Interviewer: The target is a DUF6894 domain-containing protein from Alphaproteobacteria: MPRYFLDFSDAKGKIVDREGIDLADRSAARAEVNTTLSELARDLPPDEDRMMLVARVRDEAGGVLMIATLSLVVEWTT

The starting nanobody, numbered sequentially along its chain, is: EVQLVESGGGLVQPGGSLRLSCAASGFSISTYAMSWVRQAPGKGLEWIGRINLFGREKYNPSLQSLVTISRDNSKNTLYLQMNSLRAEDTATYYCARRGPGSTALGYWGQGTTVTVSS

Predicted starting complex, target first:
């Protein structure tokens, strides 16, 4: 089972995954990232007008396979 | 292999305090939200709270004044601090992580038992 390394960042900091996790394939790694990003978005304060969450998936060779960004920008028109 | 091992349970007097530990292996707790759940004898599971990757905590509102979740990423260990314990807090306490690709909790420890009794 391949090992993937899931790094995450927001406006305040970065998390570098040094241990990694065994996942079946790239599709499973994408699903892990998507699930984590949605969980993090739910935990943000409800009055947050700007949010940017970034995930990077690395393989055992150190190559970056995927970068995922989830963002929200709220602009009040009145 | 993902493993979670709770420790620190035991017998405590009412009004006492206790800190539970959860040692994780097979993944980094810095990259997953981690949860605590308890089950009193003869009762269903009761969610206590969670701490996310960036350290934000969320609690069951009925318990939030009594518990604090923390972690030490360098030890790959999750903690539950409990204060002002009462007999109704007697339960088996589990740490848990979501399963692969799911928001449902899918990895559980064996649990550690806390008994609050005079």
């Amino acid at each position: 089972m391949p090992r993937y390394f899931l790094d995450f960042s927001d406006a305040k900091g970065k998390i570098v995954d040094r241990e990694g996790i065994d996942l079946a394939d790239r599709s499973a790694a994408r699903a892990e990232v998507n699930t984590t990003l949605s969980e993090l978005a739910r935990d943000l304060p409800p009055d947050e007008d700007r949010m940017m969450l970034v995930a990077r998936v690395r393989d055992e060779a150190g190559g970056v396979l995927m970068i995922a960004t989830l963002s929200l920008v709220v602009e009040w028109t009145t | 292999e993902v493993q979670l091992v709770e420790s620190g349970g035991g017998l405590v007097q009412p009004g006492g305090s206790l800190r539970l530990s959860c040692a994780a292996s097979g993944f980094s707790i810095s990259t997953y939200a981690m949860s605590w759940v308890r089950q009193a004898p003869g009762k269903g599971l009761e969610w206590i709270g969670r701490i996310n990757l960036f350290g934000r905590e969320k609690y069951n509102p009925s318990l939030q004044s009594l518990v604090t979740i923390s972690r030490d990423n360098s030890k790959n260990t999750l903690y539950l601090q409990m204060n002002s314990l009462r007999a109704e807090d007697t339960a088996t306490y589990y740490c848990a992580r979501r399963g692969p690709g799911s928001t449902a909790l899918g990895y559980w420890g064996q649990g550690t038992t806390v008994t609050v009794s005079s």

All structures and binding effects here, however plausible, are computed rather than measured.

Is R56K+A104E a downgrade from the starting design?

Designer: No, a predicted upgrade, and it becomes the incumbent. In CDR2, R56 only grazes target D43, whereas lysine rests against it. Position 104 in CDR3 makes no lasting contact either way, but neither mutation can take the credit alone.

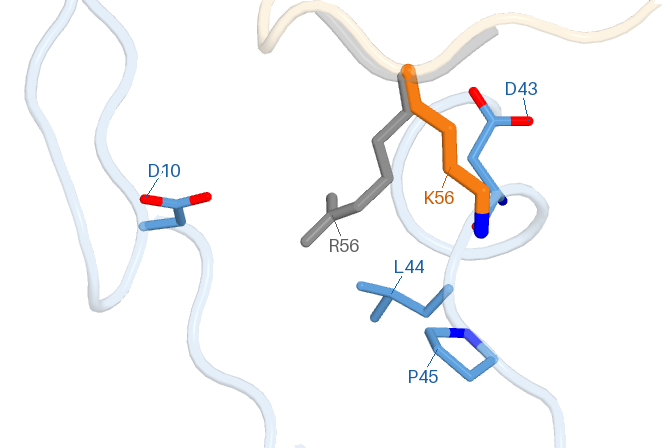
R56K beside target D10, D43, L44 and P45, with the old side chain gray, the new one orange and target residues blue. Each close-up shows one of several predicted models, with close polar atoms joined by dashes; the description keeps to bonds found in a majority of the models.

Interviewer: Is K56L worth pursuing for binding?

Designer: Yes, it is predicted to bind better and is carried forward. Leucine lies against target D43 as lysine does, which suggests that fit matters more here than positive charge.

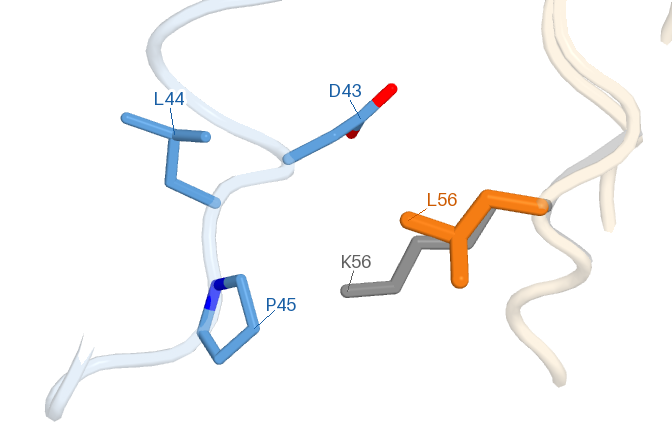
K56L beside target D43, L44 and P45.

Interviewer: Does S30P make this binder stickier?

Designer: No, about equally sticky in the prediction. In CDR1, proline settles against target I15, which serine only brushes, and binder G26 gains a backbone hydrogen bond to target E19. Neither brings a clear benefit, so the incumbent stays.

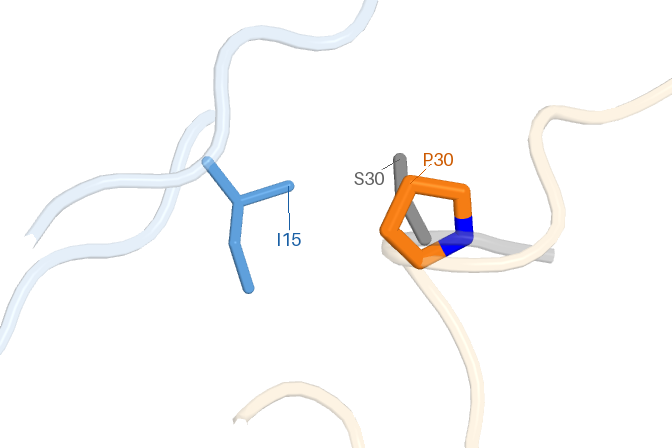
S30P beside target I15.

Interviewer: Is R50K enhancing, neutral or detrimental for affinity?

Designer: Neutral, as modelled, so R50 stays. Both side chains form a salt bridge from CDR2 to target D43, and either positive group seems to serve.

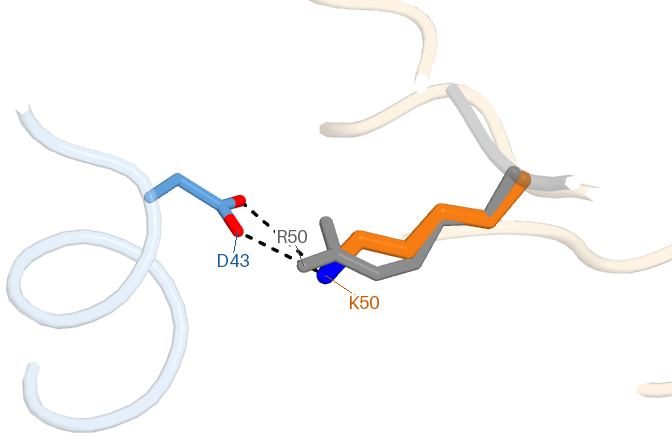
R50K beside target D43.

Interviewer: Is L53I+K58H worth synthesizing for tighter binding?

Designer: No, it is expected to bind worse. In CDR2, isoleucine keeps leucine's hydrophobic contacts with target F8, I15 and L40 but loses T36. Histidine touches target D43 without the salt bridge that K58 makes, and binder L56 loses its contact there. Either mutation could be responsible, and neither is kept.

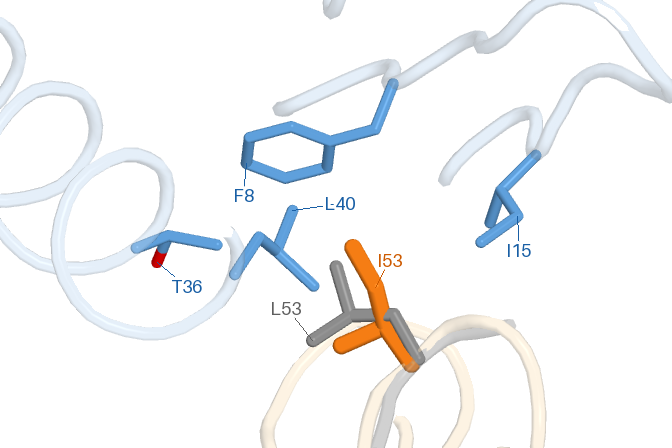
L53I among target F8, I15, T36 and L40.

Interviewer: Should Y32I count as a downgrade from the incumbent?

Designer: No, it is a computed upgrade and the new incumbent. The CDR1 tyrosine lies against target I21 and E32, while isoleucine only skims E32 and T36. However, binder V2 and F27 now reach target I21, and the backbone of binder G26 hydrogen bonds to target R3. The smaller side chain may let its neighbors settle closer.

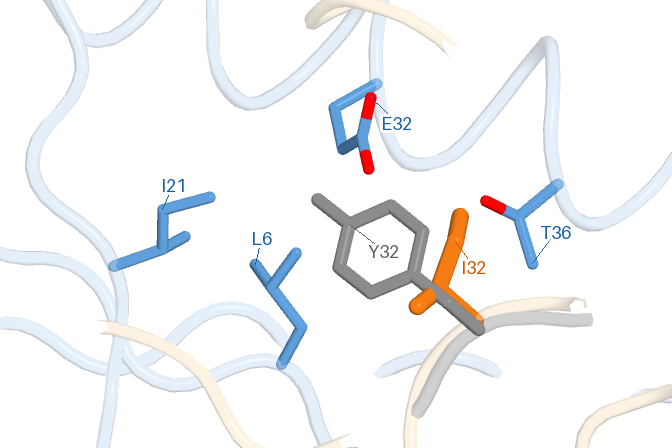
Y32I near target L6, I21, E32 and T36.

Interviewer: Is R98K+G101R worth pursuing?

Designer: No, predicted binding is far worse. In CDR3, R98 forms salt bridges with target E32 and E39, hydrogen bonds to T36 and the E32 backbone, and lies along T35. Lysine keeps only the E39 bridge and sits near the like charge of target R42. R101 trades glycine's backbone bond to target E32 for a hydrogen bond to S27. The two effects cannot be separated.

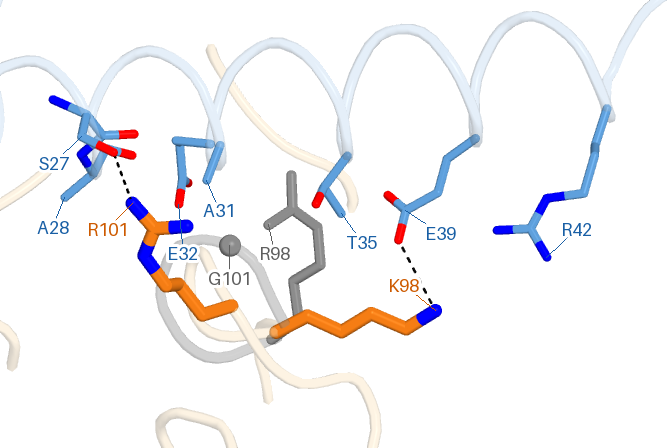
R98K+G101R near target S27, E32, T35, E39 and R42.

Interviewer: Does F54L+L56R make the binder stickier?

Designer: No, it is modelled as far less sticky. In CDR2, F54 covers target F8, S9, D10, I15 and L40, while leucine reaches only D10 and L40. Arginine at 56 contacts target P45 instead of D43. Losing the broad aromatic ring plausibly hurts, though the arginine may contribute.

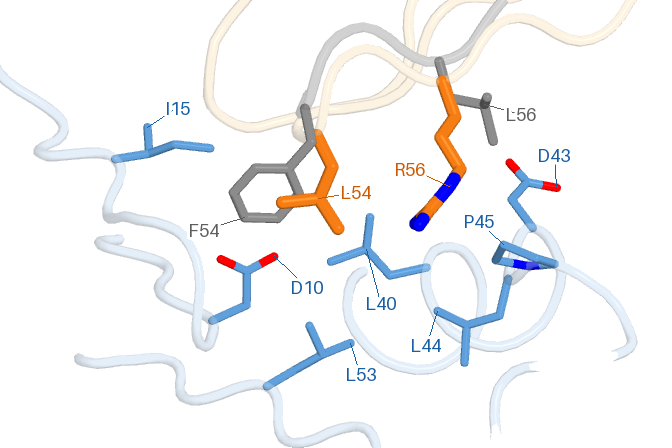
F54L+L56R near target D10, I15, L40, D43 and P45.

Interviewer: How would you classify the effect of S30T+R97H on affinity?

Designer: Detrimental, by prediction. Threonine in CDR1 grazes target I15 just as serine does. In CDR3, histidine gives up the salt bridge from R97 to target E32, and binder V2 leaves target I21. The lost charge pair is a likely cause, but it is not isolated.

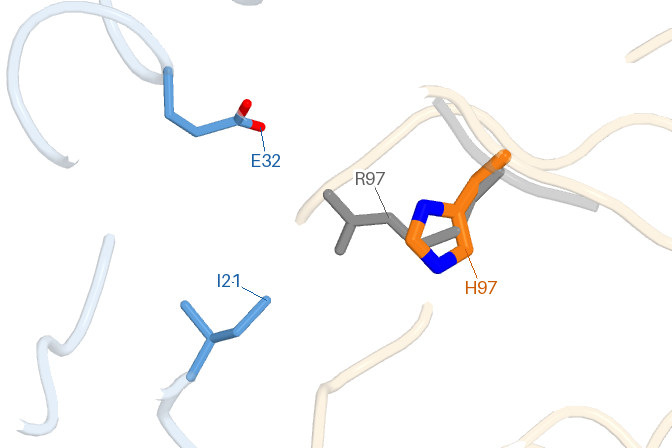
R97H near target I21 and E32.

Interviewer: Is R98S worth making if I want tighter binding?

Designer: No, it is expected to bind far worse. Serine seems too short to replace arginine's network on the target helix and only brushes E39 there. The binder shifts position, with its F54 losing target F8 and its P100 losing target L23.

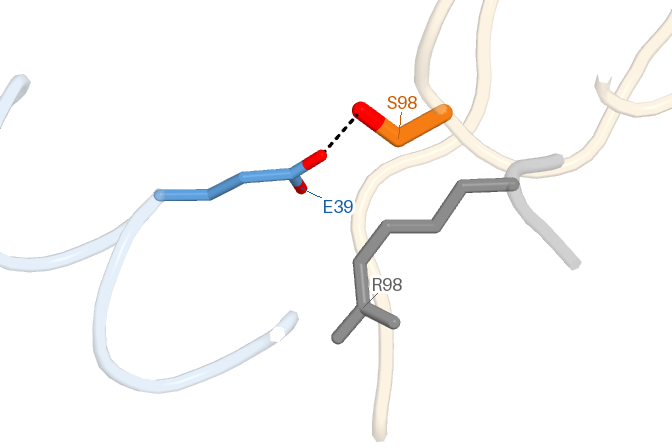
R98S near target E39, with the old binder laid onto the new pose.

Interviewer: Would R98T be a downgrade?

Designer: Yes, a large predicted one. Threonine hydrogen bonds to target E39 but has no charge for salt bridges, and binder G101 loses its bond to target E32. New backbone bonds from binder G26 and F27 to target E19 apparently cannot compensate.

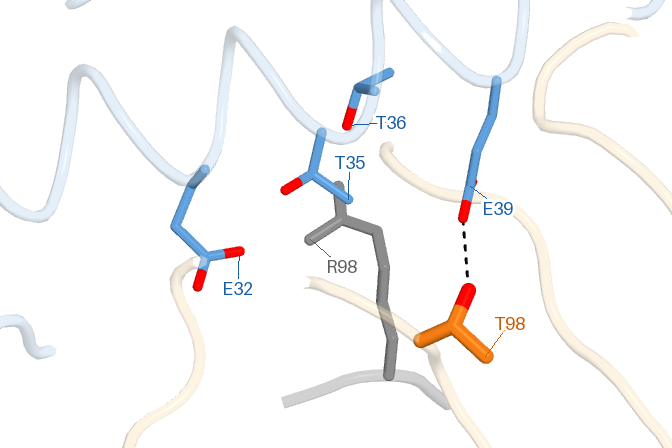
R98T beside target E32, T35, T36 and E39.

Interviewer: Is T31I worth following up for binding?

Designer: No, computed binding is worse. This CDR1 residue keeps its contact with target D17 and adds L6. Yet binder V2 loses target I21, binder G26 loses target R3, and binder R97 loses its salt bridge to target E32. The extra bulk may disturb how the surrounding loops sit.

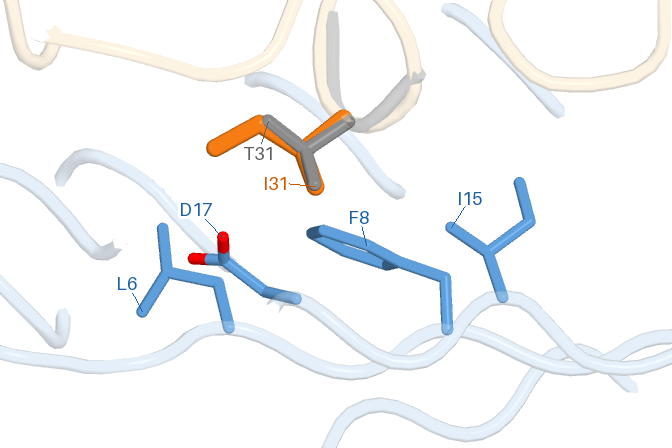
T31I near target L6, F8, I15 and D17.

Interviewer: Does R98Y make it stickier?

Designer: No, less sticky in the prediction. Tyrosine still lies along target T35 and E39 and adds a hydrogen bond to R42, but arginine's salt bridges are gone. Its long side chain may preserve enough packing to explain a milder loss than with serine or threonine.

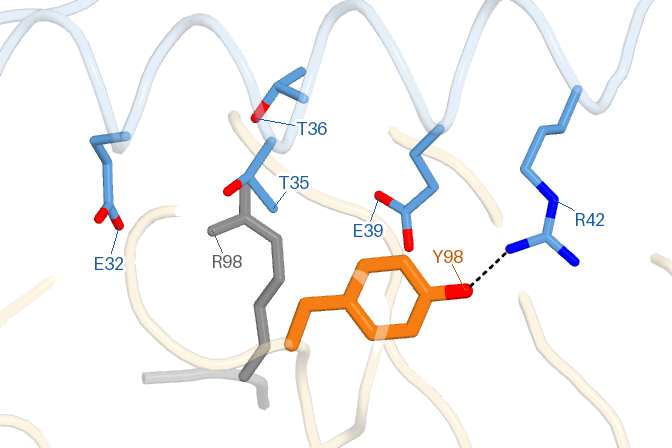
R98Y beside target E32, T35, T36, E39 and R42.

Interviewer: Is P100N enhancing, neutral or detrimental?

Designer: Neutral for predicted affinity, so the incumbent stays. Both residues rest against target L23 from CDR3. Binder V2 loses target I21 and binder R97 loses its bridge to target E32, and the contacts do not explain why that carries no clear cost here.

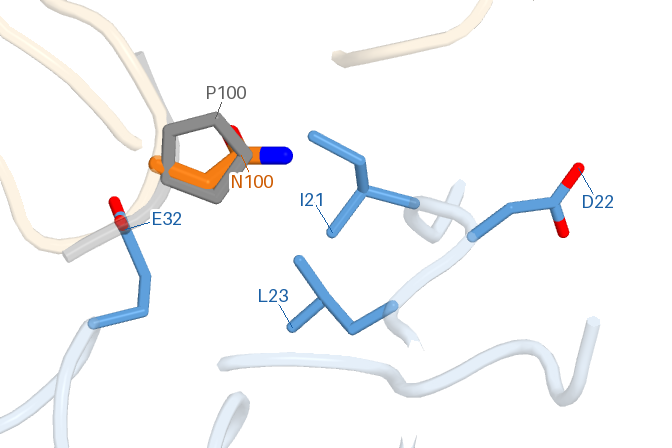
P100N near target I21, D22, L23 and E32.

Interviewer: Would you synthesize R98H for tighter binding?

Designer: No, it is expected to bind far worse. Histidine touches target T35 and E39 but makes none of arginine's salt bridges or hydrogen bonds. Being shorter and mostly uncharged, it seems poorly matched to this acidic helix.

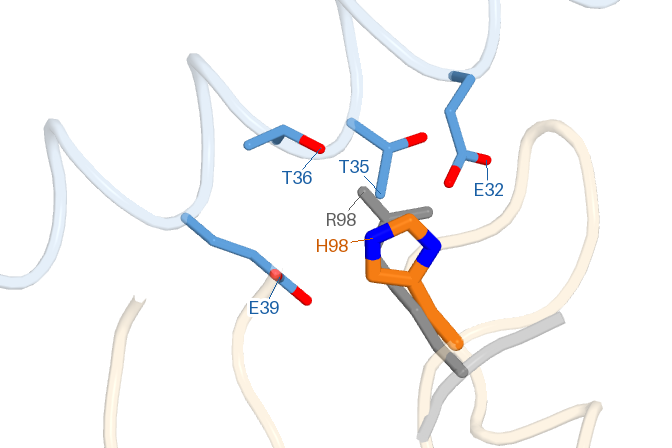
R98H beside target E32, T35, T36 and E39.

Interviewer: Is G26N a step down from the incumbent?

Designer: No, essentially a lateral move as modelled, and it is not kept. This CDR1 position bonds to target R3 through its backbone, which asparagine can do as well as glycine.

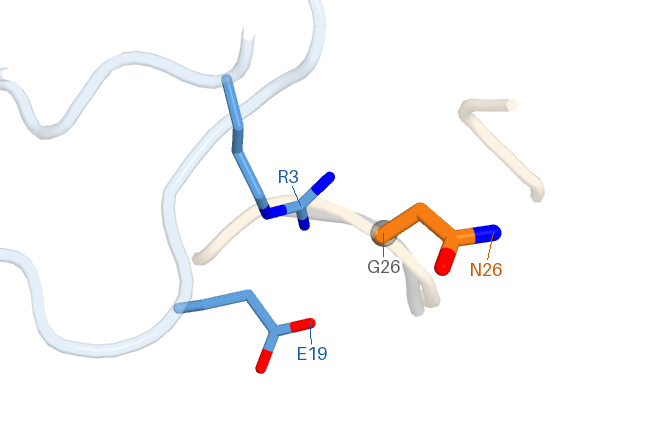
G26N near target R3 and E19.

Interviewer: Is T31H worth pursuing?

Designer: No, it is predicted to bind far worse. Histidine keeps target D17 and adds contact with I15 and a hydrogen bond to the V16 backbone. Meanwhile, binder V2 and F27 both leave target I21, and binder G26 loses target R3. As with isoleucine, a larger residue seems to gain local contacts at its neighbors' expense.

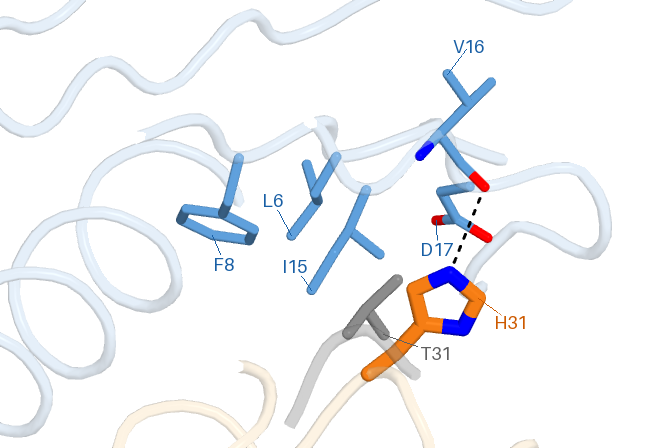
T31H near target L6, F8, I15, V16 and D17.

Interviewer: Does L56F+R98Y give a stickier design?

Designer: No, it is computed to be far less sticky. Phenylalanine loses leucine's contact with target D43, and tyrosine again forfeits the salt bridges to target E32 and E39. The drop exceeds that of R98Y alone, suggesting that L56F adds a cost in this combination.

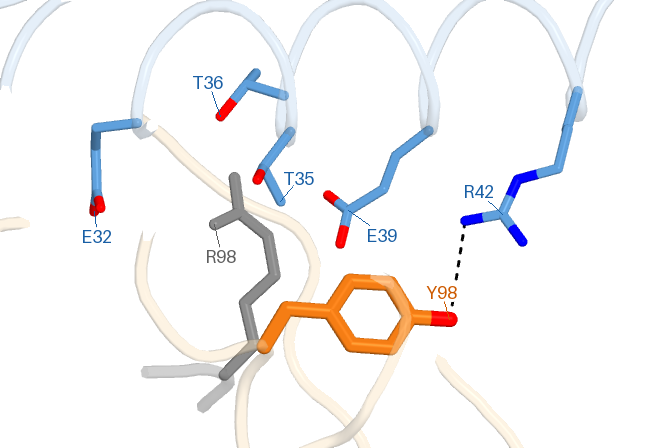
R98Y near target E32, T35, T36, E39 and R42.

Interviewer: How would you classify F54N?

Designer: Strongly detrimental to predicted affinity. Asparagine keeps only target L40, losing F8, S9, D10 and I15, although binder N52 gains contacts with target E39 and D43. A small polar side chain apparently cannot cover this largely hydrophobic patch as the ring does.

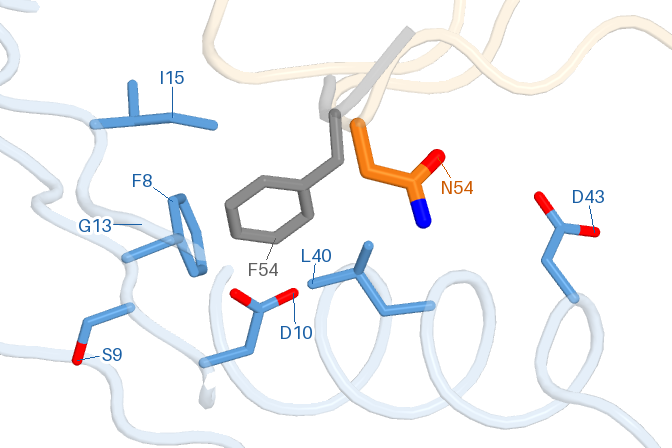
F54N among target F8, S9, D10, I15, L40 and D43.

Interviewer: Which design is best overall?

Designer: The incumbent carrying Y32I+R56L+A104E, which is predicted to bind far better than the start and has a confidently modelled interface: EVQLVESGGGLVQPGGSLRLSCAASGFSISTIAMSWVRQAPGKGLEWIGRINLFGLEKYNPSLQSLVTISRDNSKNTLYLQMNSLRAEDTATYYCARRGPGSTELGYWGQGTTVTVSS

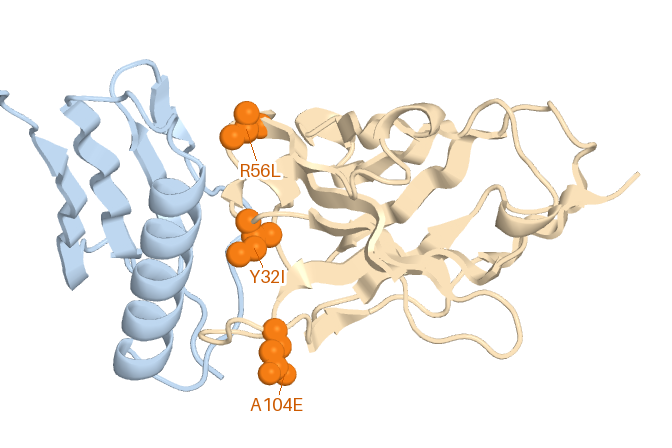
The final complex, with the target pale blue, the binder pale orange and the side chains of Y32I+R56L+A104E as orange spheres.

Interviewer: What does this target want from a binder?

Designer: The predictions favor two anchors: arginine at binder position 98, bonding to target E32, T36 and E39, and phenylalanine at 54, which joins binder L53 over target F8, I15 and L40. Around target D43, they favor leucine at binder position 56 and accept arginine or lysine at 50. In CDR1, they prefer isoleucine to tyrosine at 32 and a compact threonine at 31, apparently so that neighboring residues can reach target I21 and R3.

They argue against replacing binder R98, shrinking F54 or enlarging T31, and they suggest judging any new contact by what the rest of the interface gives up for it.